# Shaping a minibinder for L-fucose mutarotase

A tryptophan stands out at this site on bacterial L-fucose mutarotase: it sits in a loop, while the residues around it belong to helices. The binder facing it is a miniprotein of 83 residues.

Target sequence: MQQYALTLDLKDDPQLIVEYEHYHQQVWPEVLAAIRHVGVLEMKIFRTGNRMFMLMETSDDYDPQRAAEYFQSDAKSQQWEKLMDKFQQRIVGAPADVKWVAMDCCFQLSGQ

Starting binder sequence: MKLEVEEKIGEDENGKKYKYYIIEGEGFELDFENRVSRLEYPDSDVVVTYDREEELFEVITEEAESLILSLDELIEYLKELLQ

Backbone model:
Amino acid sequence: MQQYALTLDLKDDPQLIVEYEHYHQQVWPEVLAAIRHVGVLEMKIFRTGNRMFMLMETSDDYDPQRAAEYFQSDAKSQQWEKLMDKFQQRIVGAPADVKWVAMDCCFQLSGQ
Amino acid sequence: MKLEVEEKIGEDENGKKYKYYIIEGEGFELDFENRVSRLEYPDSDVVVTYDREEELFEVITEEAESLILSLDELIEYLKELLQ
């Protein structure tokens, strides 16, 4: 099992933030299926203000590059991402082709 | 295809009034009291969003392309899409 931590911002508009969270109460079944297909076993998104944190647990053979290629080829995933653009804000300094920015683990209690 | 359009008045959580629309066709309804409606017609699967302040619609096509349309333009788009 692998673990990934990622961050992304929302546009700092209270109305848009509420709508963003509304859509995540009923994510499209096709999007959920695509996420499971690429090997994501669990995904949680946390928010404070306009900052978000995503924690994923994945299968051992999950590969971020293959997952990205799958989502790019999946029509529903692309429609979902286009819809999400209305709410999301790029992280300052992130690479141009990246929305969710991978985070490094800088401390882990276990394994000391 | 014949589309019926009803204009409605909604009220947000701050008491501000806004216009929205309900568009009805054969076998479907798009209710823009919710800003997003997903149209799943036999040969078409698009998402339509509504901007309450600009009173404009965005159609996200199956190719994930964006079209910004007025109400009248949306009606014509839907007629062409759904025949």

Every structure and verdict here comes from a computed prediction of the interface, and none from a measurement. Each step makes one or more replacements in the baseline, the best binder so far, and only an improvement is carried forward.

## R38→S

Problem: Is the binder predicted to bind worse after R38→S than the baseline does?

Solution: Yes, it is predicted to bind worse. Binder R38, on strand 4, forms a salt bridge with target E30 and rests against target K76, despite sharing its charge. With serine, the binder cannot be placed reliably. A short, neutral side chain probably gives up more at E30 than it gains by easing repulsion. R38 stays.

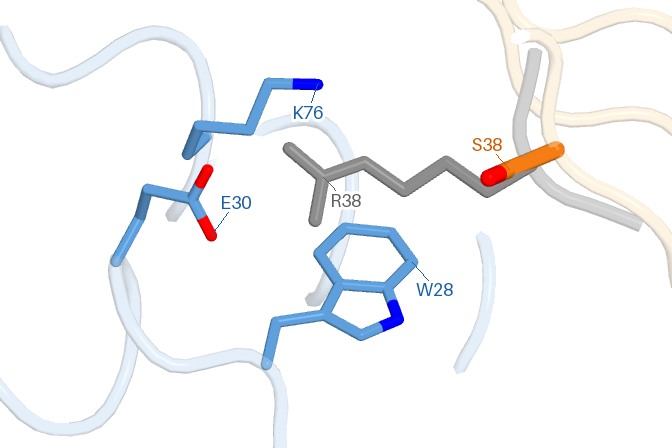
R38→S is overlaid on the baseline pose, with the old side chain gray, the new one orange, and target W28, E30 and K76 blue. Here and below, any dashes link polar atoms that lie close in one sampled model; the text counts only contacts that most of the models share.

## A64→E

Problem: Does A64→E make the binder stickier to the target?

Solution: No, it is predicted to be less sticky. Binder A64, on strand 7, lies against target Q78, whereas the glutamate variant has no dependable docking position. A spot that suits a methyl group may lack room for a longer, charged side chain. A64 stays.

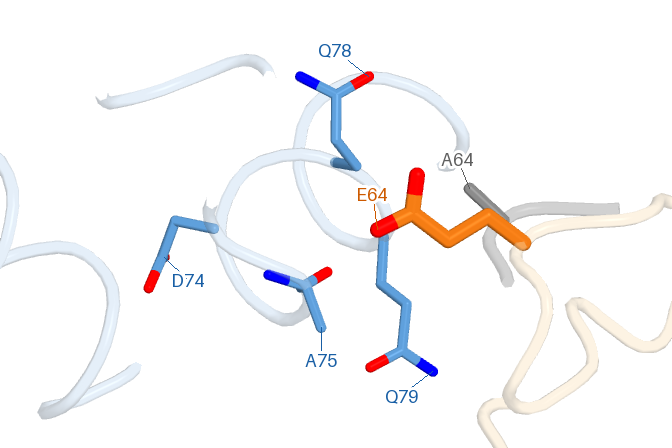
A64→E is overlaid on the baseline pose near target D74, A75, Q78 and Q79.

## V36→S

Problem: Is V36→S affinity-enhancing, affinity-reducing or affinity-neutral?

Solution: It is affinity-neutral in the prediction. Binder V36, on strand 4, leans on target Y23. Serine keeps that contact and adds hydrogen bonds to target E19 and Y23. Meanwhile, binder R38 shifts its packing from target K76 to W28, and binder V47 meets target L83. The new bonds may only repay the cost of taking a hydroxyl out of water. The baseline stands.

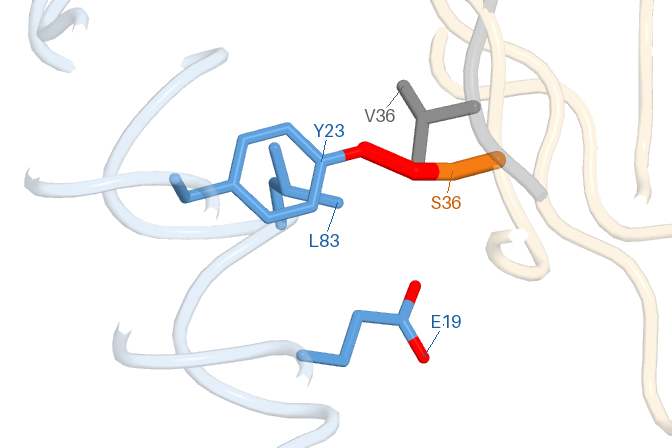
V36→S is shown with target E19, Y23 and L83.

## K16→E, V36→I and R38→G

Problem: How do K16→E, V36→I and R38→G together alter recognition of the target?

Solution: Predicted recognition worsens greatly, and no credible complex emerges. In the baseline, binder K16 on strand 2 has no lasting target contact, V36 touches target Y23, and R38 pairs with target E30. Losing that salt bridge is a plausible contributor, given R38→S, but the three effects cannot be separated. None is kept.

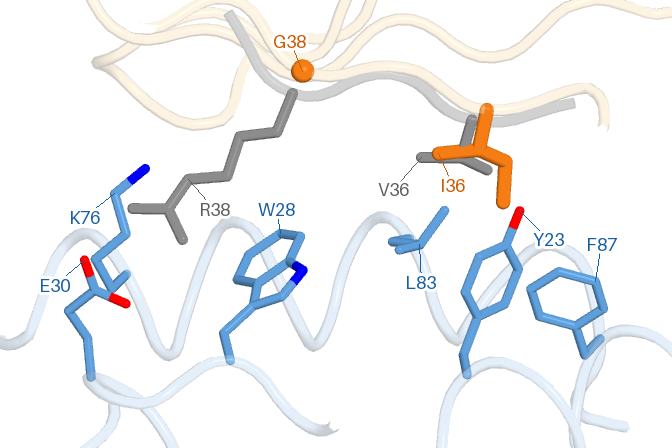
V36→I and R38→G are overlaid on the baseline pose near target Y23, W28, E30 and K76.

## E58→K

Problem: With E58→K, does the binder become less sticky toward the target?

Solution: Yes, it is predicted to be far less sticky. Binder E58, on strand 6, makes a salt bridge with target K86. Lysine would put two positive charges face to face, which likely explains why the variant finds no convincing fit. E58 stays.

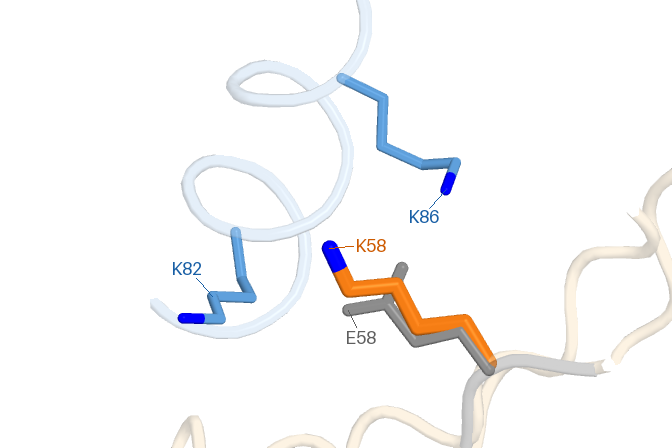
E58→K is overlaid on the baseline pose beside target K82 and K86.

## E58→D, I60→F and E62→D

Problem: Does the binder bind worse than the baseline after E58→D, I60→F and E62→D?

Solution: Yes, modelled binding is much worse, and the binder's placement becomes uncertain. Beforehand, binder E58 pairs with target K86, I60 nestles among target Q79, K82 and L83, and loop residue E62 grazes target A75 and Q79. The shorter aspartate might miss K86, and phenylalanine might crowd the helix, but no single replacement can be blamed. All are dropped.

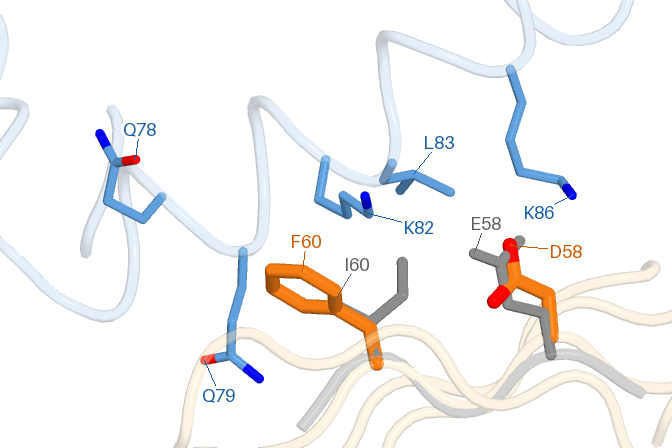
I60→F and E58→D are overlaid on the baseline pose with target Q78, Q79, K82, L83 and K86.

## I60→Y

Problem: Does I60→Y make the binder stickier?

Solution: No, it is predicted to be much less sticky. Binder I60, on strand 6, combines its packing against target Q79, K82 and L83 with a backbone hydrogen bond to Q79. Tyrosine leaves no trustworthy arrangement to inspect. Its long, rigid ring may push the strand away from the helix. I60 stays.

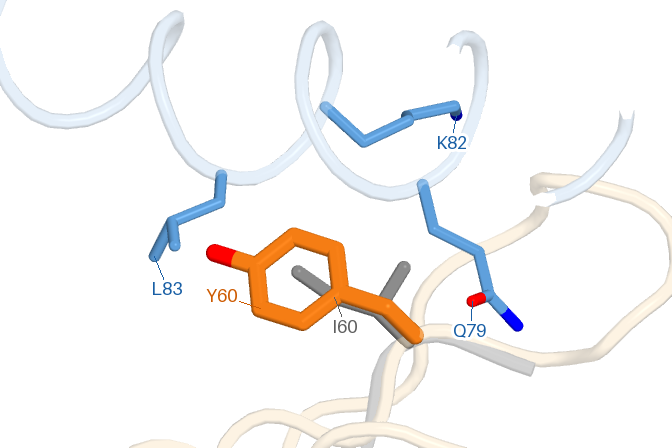
I60→Y is shown beside target Q79, K82 and L83.

## I60→W

Problem: Does I60→W count as affinity-enhancing, affinity-reducing or affinity-neutral?

Solution: It is computed to be strongly affinity-reducing. Where binder I60 fits against target Q79, K82 and L83, tryptophan yields no well-defined complex. Together with the tyrosine result, this suggests that the space cannot take a bulky aromatic group, however much surface it offers. The baseline is unchanged.

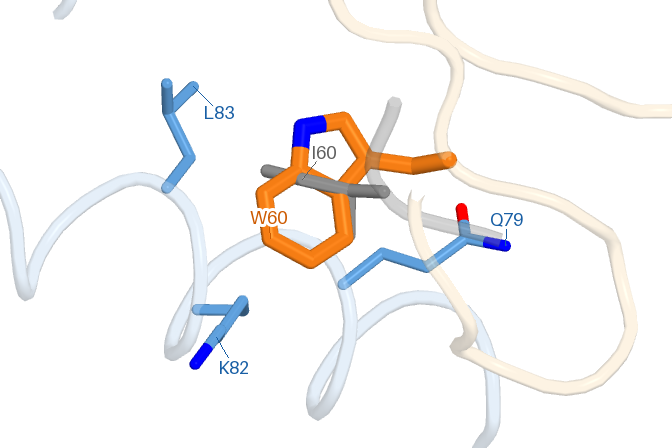
I60→W is shown facing target Q79, K82 and L83.

## I60→V

Problem: How does I60→V alter the way the binder recognises the target?

Solution: Predicted recognition worsens, though less than with the aromatic rings. Valine keeps isoleucine's branching but is one carbon smaller, and the docking is again uncertain. It may fall short of target Q79, K82 and L83. With both larger and smaller side chains losing ground, the position appears to need a close match in shape. I60 remains.

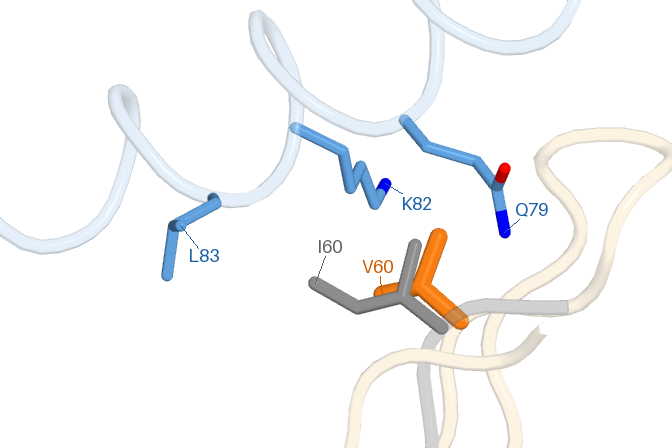
I60→V is shown with target Q79, K82 and L83.

## E13→S

Problem: Does the binder become less sticky with E13→S?

Solution: No, it is expected to be about equally sticky. Binder E13, in a loop, has no persistent partner in this baseline, and serine only brushes target Q15. Elsewhere, binder V36 gains contact with target L83. The glutamate seems to contribute little here, and the replacement is not adopted.

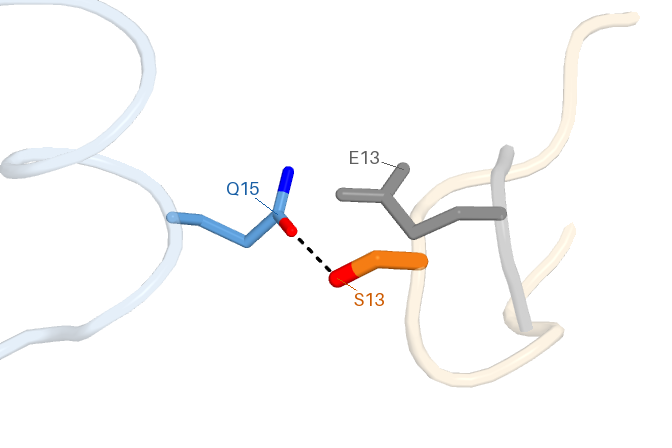
E13→S is shown near target Q15.

## D45→F

Problem: Is binding worse after D45→F than in the baseline?

Solution: No, predicted binding is about the same. Binder D45, on strand 5, forms a salt bridge with target K76 but lies near the negative target E30. Phenylalanine instead presses against target W28, K76 and Q79, keeping the backbone hydrogen bond to Q79. Binder A64 also reaches target Q79, while binder R38 and E40 lose their like-charge encounters with target K76 and E30, respectively, and R38 stops packing there. Added packing and reduced repulsion may offset the lost salt bridge. D45 stays.

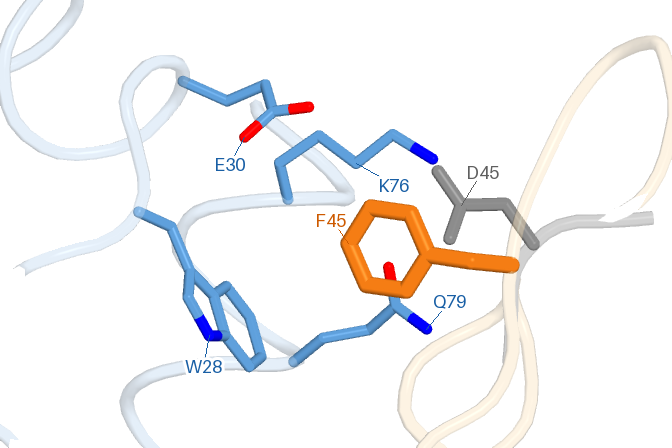
D45→F is shown among target W28, E30, K76 and Q79.

## V36→A

Problem: Does V36→A make the binder stickier to the target?

Solution: Yes, it is predicted to be stickier. Binder V36 rests on target Y23, whereas alanine makes a backbone hydrogen bond to it. Farther away, binder D12 meets target Q15, and binder E13 touches target P14 and forms a backbone hydrogen bond with Q15. Binder I60 loses contact with target L83. A smaller side chain may let the binder settle differently; since serine brings no gain, being nonpolar probably matters too. A36 joins the baseline.

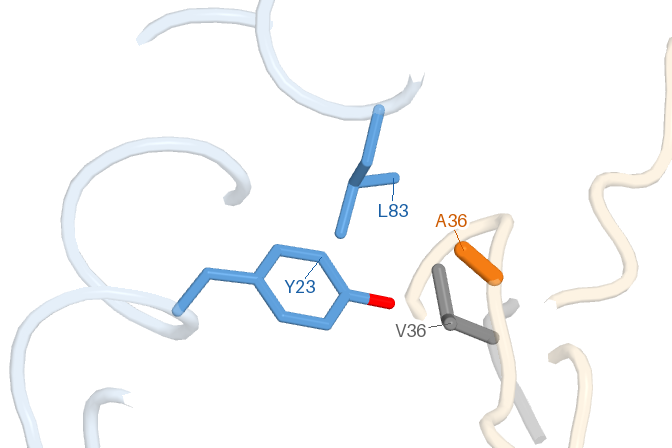
V36→A is shown beside target Y23 and L83.

## N34→F

Problem: Which describes N34→F: affinity-enhancing, affinity-reducing or affinity-neutral?

Solution: It is modelled as affinity-enhancing. Binder N34, in a loop, touches target H22 and has a backbone hydrogen bond to target Y23. Phenylalanine gives up that bond but lies across target E19 and H22, and neighbouring binder R35 gains contact with target F87. The broad ring likely covers this helix better than a small amide does. F34 is carried forward with A36.

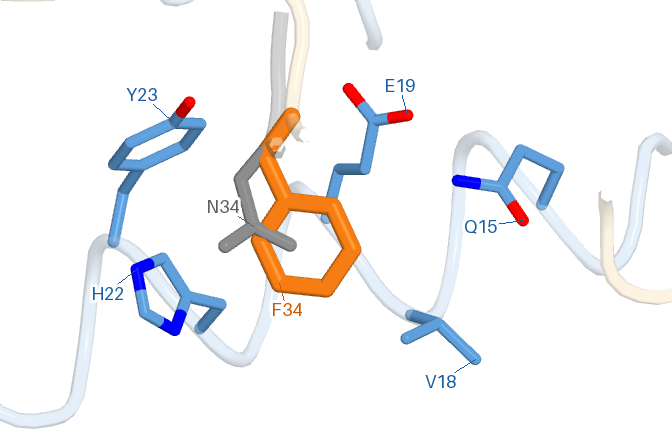
N34→F is shown with target Q15, V18, E19, H22 and Y23.

## D12→M

Problem: How does D12→M change recognition of the target?

Solution: Predicted recognition worsens. Binder D12, on strand 1, sits against target Q15, but methionine finds no stable partner. Adjacent binder E13 also loses its hold on target P14 and Q15, including the hydrogen bond. The short, polar aspartate may help position this whole edge of the interface. D12 stays.

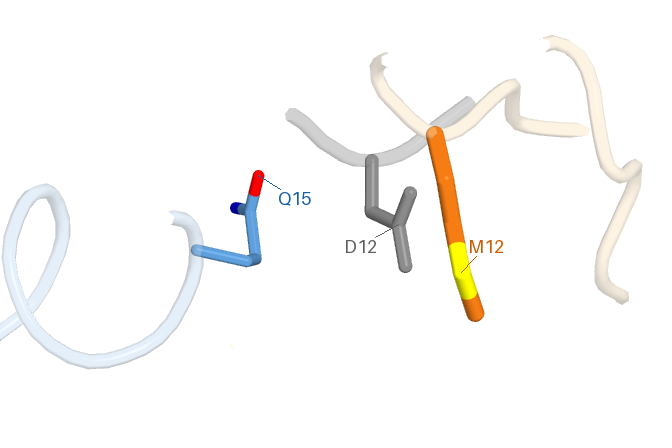
D12→M is shown near target Q15.

## D12→M, Y18→F and E58→P

Problem: With D12→M, Y18→F and E58→P, does the binder become less sticky?

Solution: Yes, it is predicted to be far less sticky, with no reliable bound arrangement. Baseline D12 touches target Q15, Y18 on strand 2 has no regular target contact, and E58 pairs with target K86. The drop exceeds that of D12→M alone. Proline is a likely reason, since it removes the charge and tends to disrupt strands, but its effect is not isolated. The baseline stands.

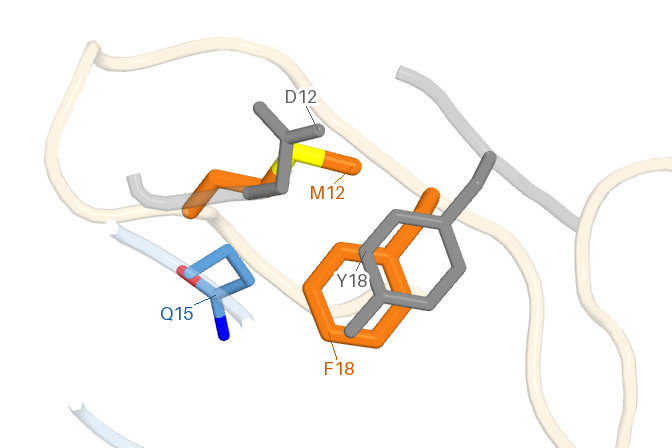
D12→M and Y18→F are overlaid on the baseline pose, with target Q15 drawn.

## Y18→F, E65→D and L67→I

Problem: Does the binder bind worse than the baseline after Y18→F, E65→D and L67→I?

Solution: No, it is predicted to bind better. Binder positions 18 and 67 have no sustained target contact before or after. On strand 7, binder E65 also lacks one, while D65 just grazes target K82. Neighbouring binder A64 gains a backbone hydrogen bond to K82. The strand may shift subtly, but the contacts do not reveal which replacement helps. All three are kept.

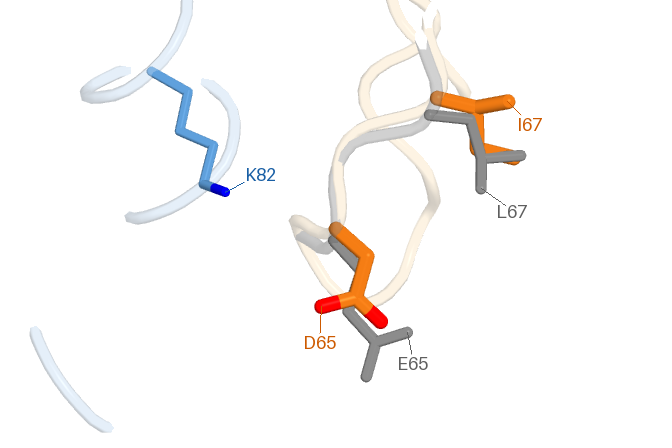
E65→D and L67→I are shown with target K82.

## The resulting binder

The best design combines Y18→F, N34→F, V36→A, E65→D and L67→I. It is predicted to bind far better than the starting binder, and its interface is modelled with confidence.

Final binder sequence: MKLEVEEKIGEDENGKKFKYYIIEGEGFELDFEFRASRLEYPDSDVVVTYDREEELFEVITEEADSIILSLDELIEYLKELLQ

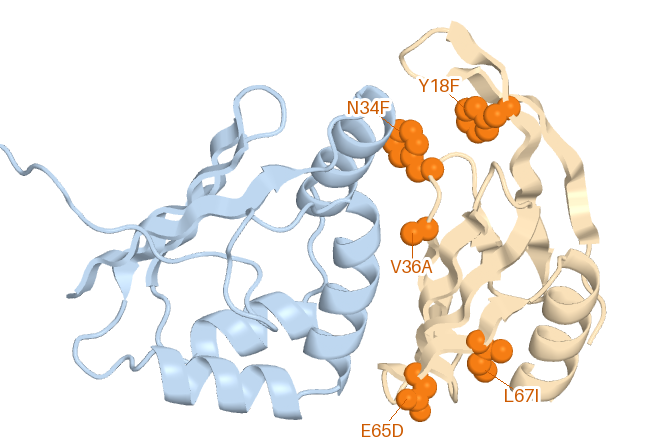
The final complex shows the target in pale blue and the binder in pale orange, with side chains that differ from the start as orange spheres.

## What does this target want from a binder?

The predictions favor complementary charges: arginine at binder position 38 for target E30, and glutamate at 58 for target K86. In the final model, binder R35 and R52 also pair with target E19, though neither is varied.

They also favor side chains sized to their surroundings: isoleucine at binder position 60 against target Q79 and K82, alanine at 36 by target Y23, alanine at 64 by target Q78, and phenylalanine at 34 over target E19 and H22. Aspartate at binder position 12 appears to support the contacts around target Q15, while binder position 45 accepts either aspartate or phenylalanine.

The changes to avoid in the binder, by these predictions, are an aromatic ring or valine at 60, a reversed charge at 58, loss of the arginine at 38, glutamate at 64 and methionine at 12.